# Editing a minibinder against a Paracoccus antibiotic acetyltransferase

The target is an antibiotic acetyltransferase from Paracoccus.

Target sequence: MTADFLEAALPHPMRFPDGSVNRGLVYLNQVIDHPNIEIGDFTYASSFEPPDDWAVRLAPYTCAGAPERLVIGRFCQIADRVRIITAPANHPMAGVSTYPFAIFDHARVGDYIDQISGLPDTVIGHDVWIGDGATILPGARIGSGVIIGADCACHRRIGAGRCRGA

Starting minibinder: SRRMTLIVEHDGRRYRVDIHEHDDDTWLLRITDEDGDETQAAVVIDDDGDAYATGAIKNPELRPVLKRVIAFILAQ

In silico complex, binder last:
């Protein structure tokens, strides 16, 4: 029997040899519905301890009220313990201090949002493999076909090359 | 979404390529050689309009076949 083509509209596309579903592997755009997160078809993540909320697991600082977005292309492979740190986690870099005084004062939260406004989106291209425990930092732009090694911290543009772990 | 079959001959070998247009920018492939061995791949068209194949690096003997398939897809 000839195998069918991949189906994008499946949360859990992988089966073990005995036919049972591997619930530790998910197509991310089937389980994440967040206004600031866009993920292409066939991009999957895996986890030995799958979370209830994949958006929080993957990108805990991405807030609907913030202007920046996280964009991940198609056919990416995201290993366990990967964190994508977006701009709301960032500290102000242009001032005298990086301490975020404004986040502790409700009347001044708008000032903090203004301070992090204009930061670039975090963009991951297509067919990117991100190794176990890697961290993607705010404003990273990772080209298609890139391999990011385990425990690597990536904070800048990486084109058709590779970012190896420690 | 369209399904197509392309026959590619390279270096005296014949390949049947079954193609499924998933969307405008994503094309799924099944490549069958003369021995009946199947390889799955995809052609991705990125935001700049450049096309490339997933898995081409892992199967170097299929690179010329995939190049022909990419040219066919771009002509559509």
């Amino acid at each position: 029997m000839t195998a069918d083509f991949l189906e994008a509209a499946l949360p859990h596309p992988m089966r073990f040899p005995d036919g049972s579903v591997n619930r530790g592997l998910v197509y991310l755009n089937q389980v994440i519905d967040h206004p600031n997160i866009e993920i292409g078809d066939f991009t999957y993540a895996s986890s030995f301890e799958p979370p209830d909320d994949w958006a929080v697991r993957l990108a805990p600082y991405t807030c609907a009220g913030a202007p920046e977005r996280l964009v991940i292309g198609r056919f990416c492979q995201i290993a366990d313990r990967v964190r994508i740190i977006t701009a709301p986690a960032n500290h102000p870099m242009a001032g005298v201090s990086t301490y975020p005084f404004a986040i502790f004062d409700h009347a001044r939260v708008g000032d903090y949002i203004d301070q992090i406004s204009g930061l670039p989106d975090t963009v991951i291209g297509h067919d990117v493999w991100i190794g176990d425990g890697a961290t993607i930092l705010p404003g990273a732009r990772i080209g298609s076909g890139v391999i990011i090694g385990a425990d690597c911290a990536c904070h800048r543009r990486i084109g058709a090359g590779r970012c190896r772990g420690a | 979404s369209r399904r197509m079959t392309l026959i590619v001959e390279h270096d005296g070998r014949r390949y049947r390529v079954d193609i499924h247009e998933h969307d405008d920018d994503t094309w799924l492939l099944r490549i069958t050689d003369e021995d009946g061995d199947e390889t799955q791949a995809a052609v991705v068209i990125d935001d700049d309009g450049d096309a490339y194949a997933t898995g081409a690096i892992k199967n170097p003997e299929l690179r010329p076949v995939l190049k022909r398939v990419i040219a066919f897809i771009l002509a559509q």

All structures and binding effects described here are computed predictions, and none has been measured.

1. Q: The starting binder is the first parent sequence. What do I19→N and H20→M, on its second strand, do to it? A: Predicted affinity decreases sharply, and the edits are dropped. In the parent sequence, H20 rests against the target's F5, which I19 only grazes. The mutant has no reliable modelled placement, so neither edit can be singled out.

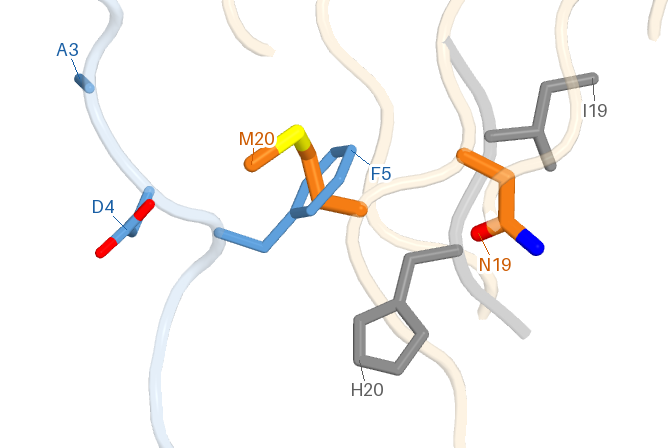
I19→N and H20→M overlaid on the parent pose near target A3, D4 and F5, with old side chains gray, new ones orange and target residues blue. The close-ups each come from a single predicted structure, whose polar contacts are dashed; the text follows the consensus of the predictions, so the two can differ.

2. Q: How does the binder fare with R30→H on strand 3, plus Q40→K and V44→A on strand 4? A: This mutant is predicted to be strongly deleterious and is discarded. R30 lies against target T2 and F5 and hydrogen-bonds to the A3 backbone, V44 covers target F75 and H126, and Q40 is peripheral. Shortening R30 and V44 could weaken both patches, though no dependable pose shows this.

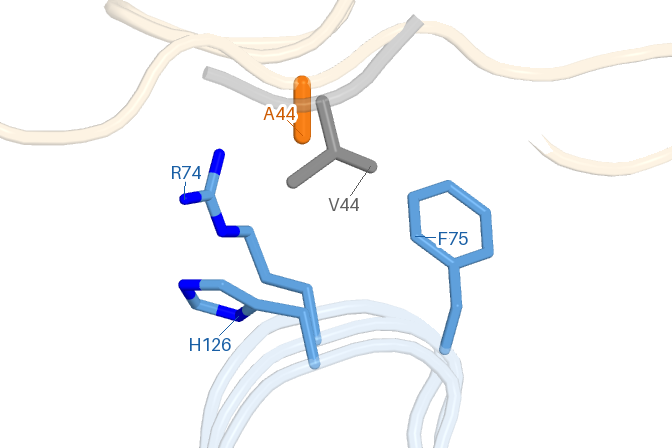
V44→A overlaid on the parent pose, with target R74, F75 and H126.

3. Q: What about H20→K together with R30→A? A: The pair is expected to hurt badly and is not kept. Both original residues touch the target's F5. Alanine cannot replace the side-chain hydrogen bond from R30 to the target's backbone, a plausible cost, but the mutant's placement is too uncertain to confirm it.

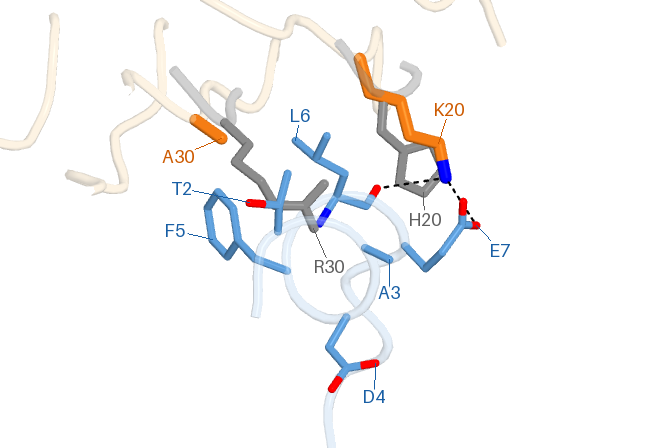
R30→A and H20→K beside target residues T2 through E7.

4. Q: What follows from D23→H alone, on strand 2? A: Predicted affinity decreases steeply, so D23 stays. This aspartate sits near the target's D41, and removing a like charge might seem attractive. Yet the mutant finds no convincing pose, and the original contacts do not explain why.

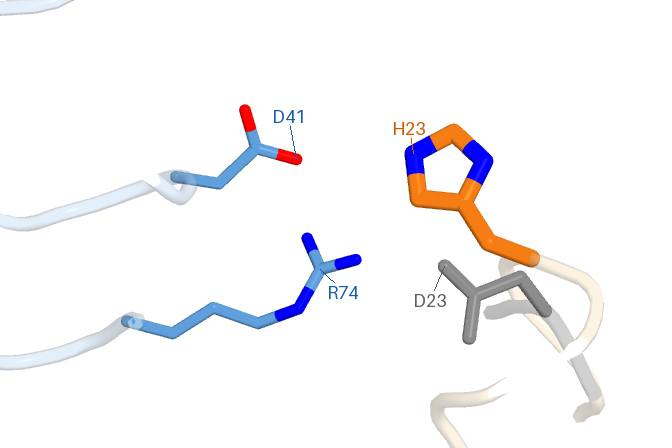
D23→H with target D41 and R74.

5. Q: And next door, H22→R? A: The edit is predicted to be highly deleterious and is set aside. H22 hydrogen-bonds to target D41 while leaning on F42. Arginine could pair with an aspartate in principle, but no trustworthy complex emerges, suggesting that the compact ring fits where a long, flexible chain does not.

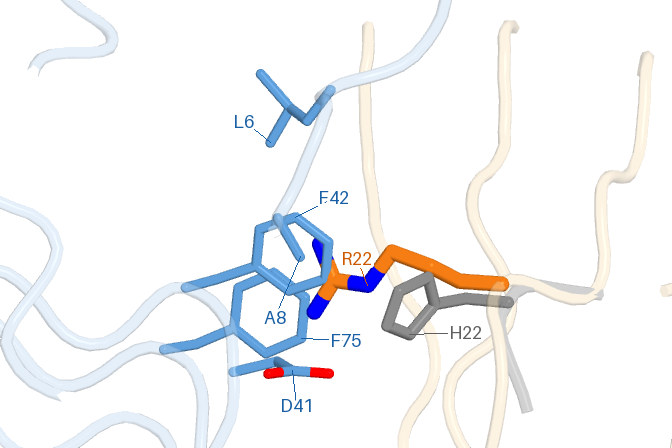
H22→R overlaid on the parent pose, among target L6, A8, D41, F42 and F75.

6. Q: Do D18→G on strand 2 and E38→M on strand 4 make a difference? A: They are predicted to be neutral, and the parent sequence stands. Position 18 skims the target's F5 before and after. M38 gives up a faint contact with target T2, while the binder's R30 gains packing on target A3. Neither original side chain appears essential.

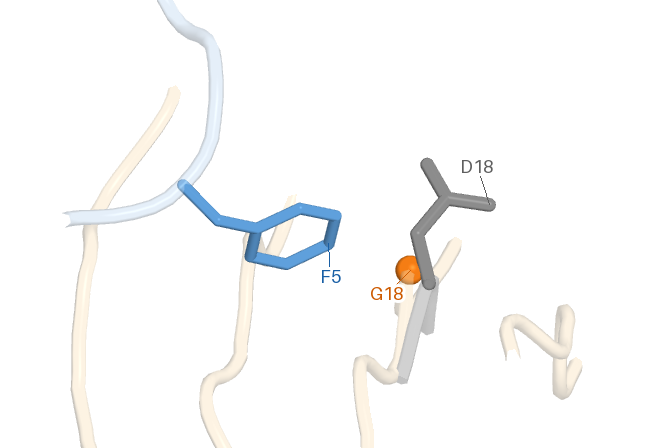
D18→G near target F5.

7. Q: Suppose D18→N is paired with T54→S, on strand 5? A: Predicted affinity decreases greatly, and both edits are dropped. D18 is marginal to the interface, whereas T54 sits against target F75 and D127. Serine lacks threonine's methyl group, so lost packing is a reasonable suspicion, but the pose is unresolved and the edits are not separated.

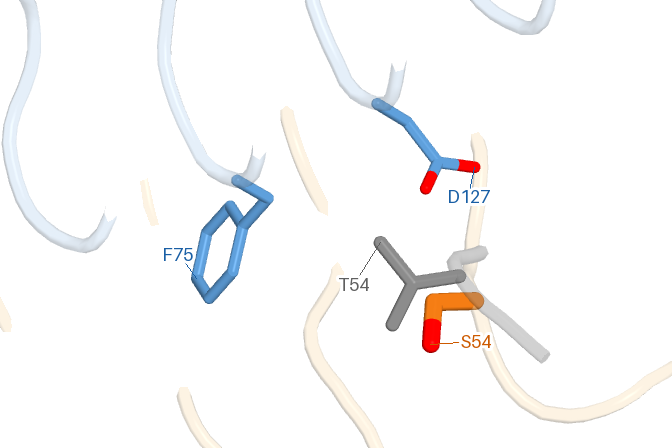
T54→S overlaid on the parent pose, beside target F75 and D127.

8. Q: What comes of D18→S, D23→L and, on strand 4, D46→E? A: The combination is expected to hurt severely and is discarded. D18 and D46 only brush the target, the latter at R74 and H126. No credible pose remains to inspect, although this is again a mutant that removes the acid at binder position 23.

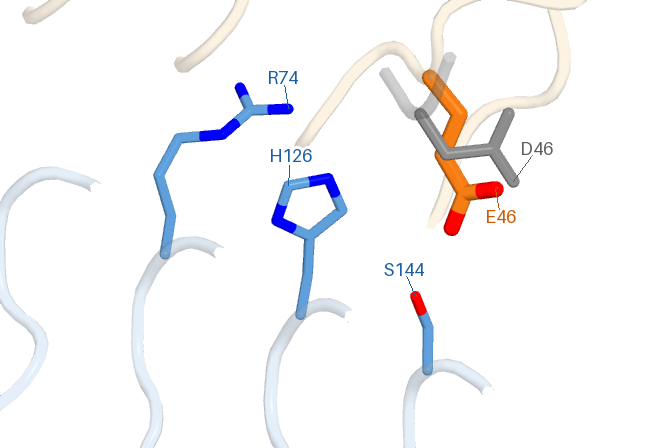
D46→E overlaid on the parent pose, near target R74, H126 and S144.

9. Q: How do I19→L and the loop edit D25→E compare with the parent sequence? A: Predicted affinity is essentially unchanged, so neither is adopted. L19 grazes target F5 as I19 does. E25 replaces a backbone hydrogen bond to target R74 with packing and a salt bridge. Binder D23 also pairs with R74, and Y52 gains hydrogen bonds to target D127 and G145. However, binder I45 loses its backbone bond to R74, and T26 leaves target F42. The gains and losses may cancel.

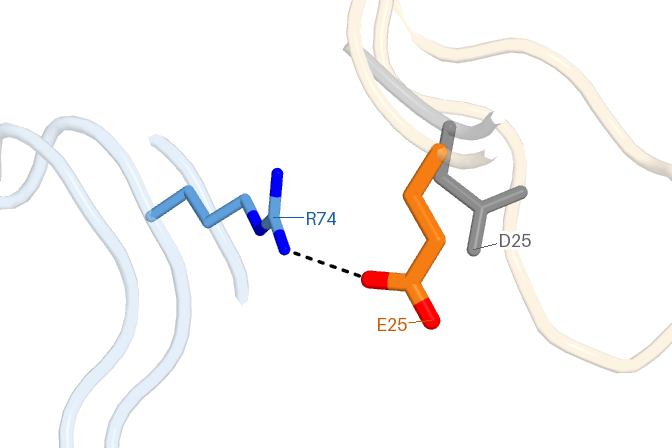
D25→E beside target R74.

10. Q: What happens with T26→S on strand 3, combined with E38→I? A: A large decrease in affinity is predicted, and the parent sequence is retained. T26 nestles against target F42 and F75 and hydrogen-bonds to R74, while E38 scarcely reaches target T2. Serine keeps the hydroxyl but loses the methyl, which may matter beside aromatic rings. Without a reliable pose, that remains a guess.

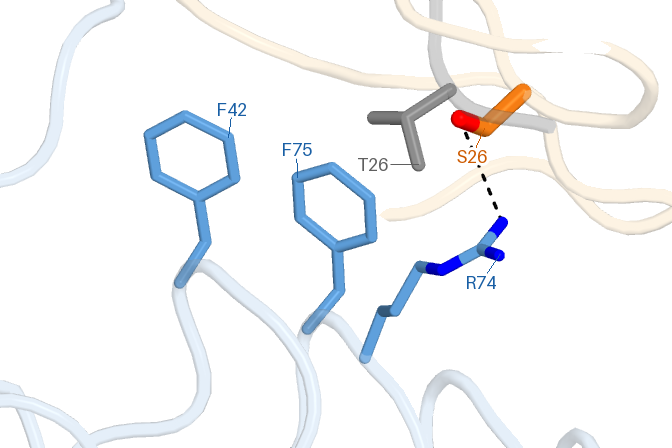
T26→S with target F42, R74 and F75.

11. Q: What if the edits are D23→E and T26→V? A: These are expected to hurt and are not carried forward. E23 remains near target D41 and forms a salt bridge with R74, as does binder D25. V26 packs on R74 and F75 but has no hydroxyl for hydrogen bonding, and it leaves F42. The backbone bonds from binder D25 and I45 to R74 disappear, as does L28's contact with F75. The added charge pairs apparently cannot cover these losses.

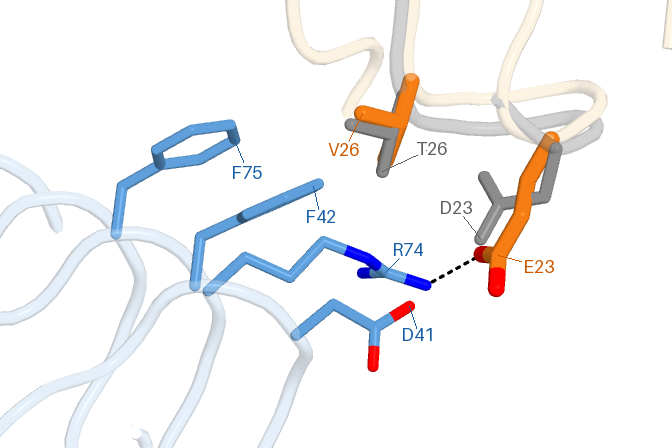
T26→V and D23→E among target D41, F42, R74 and F75.

12. Q: What does D18→E do by itself? A: It is predicted to be deleterious, so D18 remains. The longer acid just reaches target M1 as well as F5. Elsewhere, binder D25 loses its backbone bond to target R74, and T26 loses contact with F42. The local contacts offer no clear explanation.

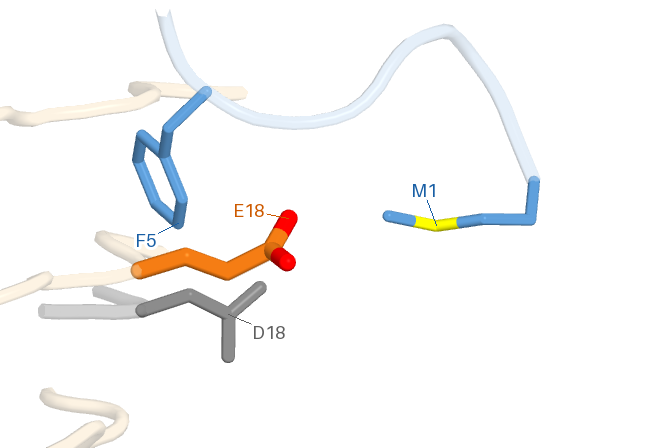
D18→E near target M1 and F5.

13. Q: Consider R3→Y, L28→M and A42→L, on strands 1, 3 and 4. What is the result? A: Predicted affinity decreases drastically, and the mutant is dropped. Binder R3 touches target F5, A42 touches F75, and L28 sits amid F5, L6, F42 and F75. Reshaping the side chains against this hydrophobic cluster may crowd it, but the mutant cannot be placed with any certainty.

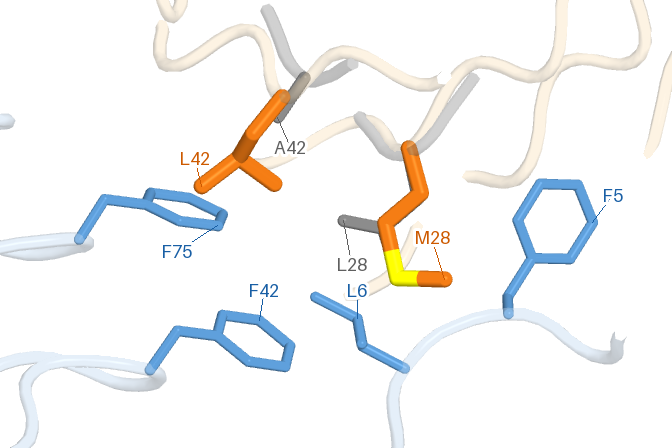
L28→M and A42→L overlaid on the parent pose, against target F5, L6, F42 and F75.

14. Q: Where do H20→K, R30→K and the loop edit D47→W lead? A: Together they are expected to help, and this mutant becomes the parent sequence. K20 and K30 preserve packing on target F5, and K30 keeps the bond to the A3 backbone, although its T2 contact goes, as does T26's contact with target F42. D47 has no lasting partner, whereas W47 spreads its broad ring over target V71, G73, V123, G125 and H126. That added packing is the likeliest benefit, though it is not isolated. K20 is evidently tolerated here, which casts suspicion on R30→A in mutant 3.

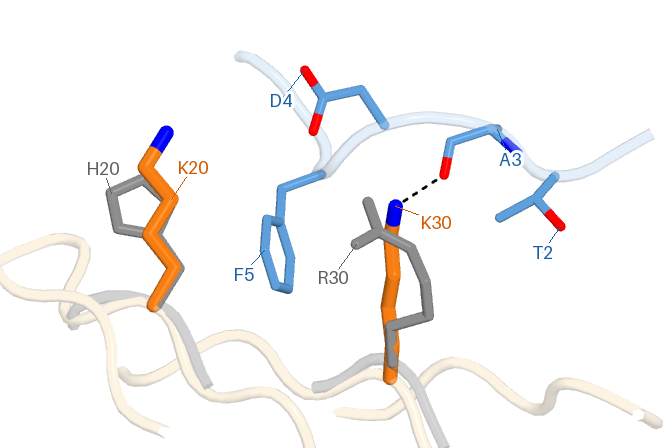
R30→K and H20→K beside target T2, A3, D4 and F5.

15. Q: On this parent sequence, what is the effect of Y52→R, on strand 5? A: The edit is expected to hurt and is not kept. Both side chains lie against target S144, and arginine makes no salt bridge with the nearby D127, so its charge may go uncompensated. Meanwhile, binder D23 pairs with target R74, and D25 and I45 lose their backbone bonds to it.

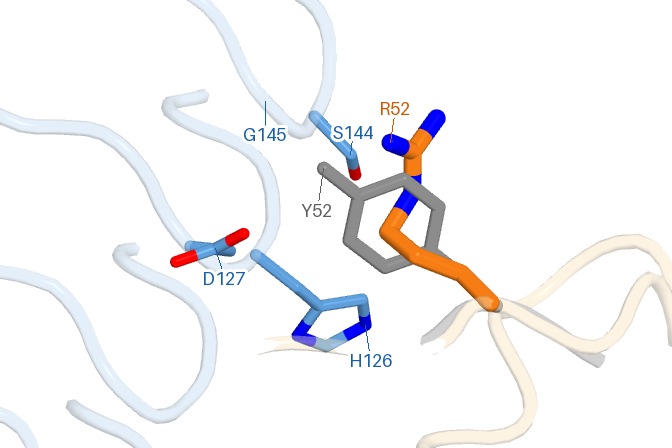
Y52→R near target H126, D127, S144 and G145.

16. Q: How about T54→V? A: Predicted affinity increases, making this the new parent sequence. Valine touches target F75 and D127 just as threonine does, but has a methyl in place of the hydroxyl, which probably suits the phenylalanine ring. This fits the suspicion about serine in mutant 7. The bonds around target R74 rearrange as in mutant 15, so that shift is unlikely to explain either outcome.

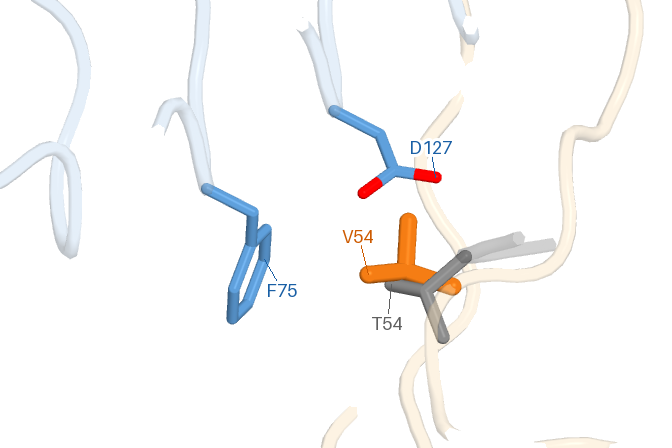
T54→V against target F75 and D127.

17. Q: Does D18→I change anything? A: It is predicted to be neutral and is not adopted. Aspartate only skirts target T2 and F5, while isoleucine settles against F5. Perhaps this adds little because other binder residues already surround that ring.

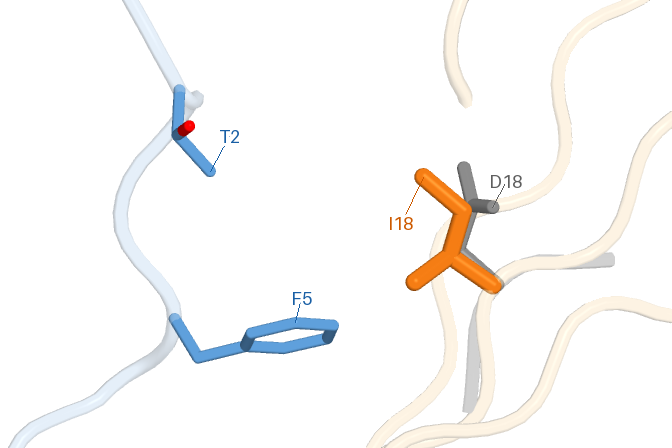
D18→I near target T2 and F5.

18. Q: What do Y52→I and A71→E, in the binder's helix, bring? A: The pair is predicted to be beneficial and is kept. In the current parent sequence, Y52 lies against target D127 and S144, hydrogen-bonding to D127 and the G145 backbone. I52 trades all this for packing on target H126, and binder K30 stops packing on target A3. Position 71 makes no persistent contact either way. A compact hydrophobe may suit position 52, but an indirect contribution from E71 cannot be excluded.

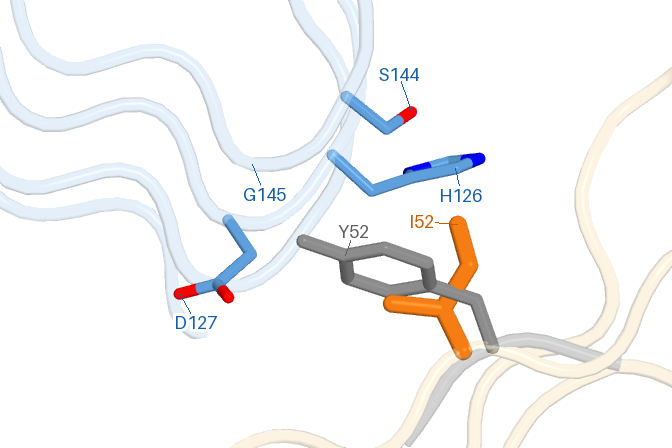
Y52→I with target H126, D127, S144 and G145.

The best design is mutant 18, carrying H20→K, R30→K, D47→W, Y52→I, T54→V and A71→E. Its interface is modelled with confidence, and its predicted affinity is far higher than the starting binder's.

Final minibinder: SRRMTLIVEHDGRRYRVDIKEHDDDTWLLKITDEDGDETQAAVVIDWDGDAIAVGAIKNPELRPVLKRVIEFILAQ

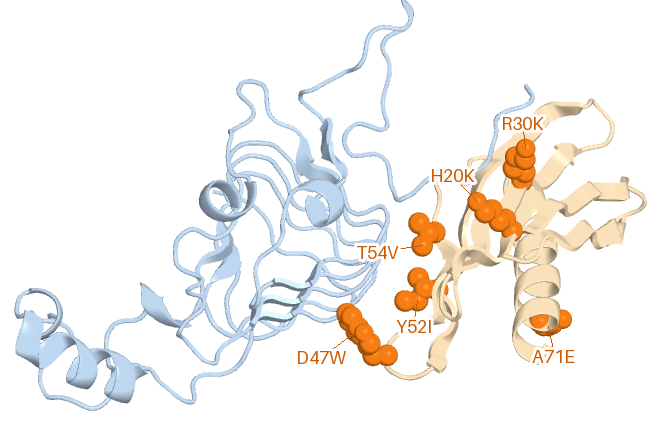
The final complex, with the target pale blue, the binder pale orange and the side chains that differ from the start as orange spheres.

What does this target want from a binder? The predictions favor a strand surface that covers its F5, L6, F42 and F75, with binder L28 at the center and compact A42, V44 and V54 against F75. Valine over threonine at position 54 is the only benefit isolated to a single edit. In combination with other edits, they also favor a large aromatic at 47, over the target's V71 and V123 patch, and isoleucine at 52, against target H126.

The favored polar contacts are specific: histidine at 22 for target D41 and F42, threonine at 26 and aspartate at 23 for target R74, and a long basic side chain at 30 that reaches the target's A3 backbone. Binder R3 and K20 help enclose target F5.

The predictions argue against arginine at 22 or 52 and against removing the acid at 23. With less certainty, since the edits come in groups, they disfavor trimming positions 26, 30, 44 and 54 or reshaping 28 and 42. Extra salt bridges to target R74, or extra packing from position 18, do not by themselves promise higher predicted affinity.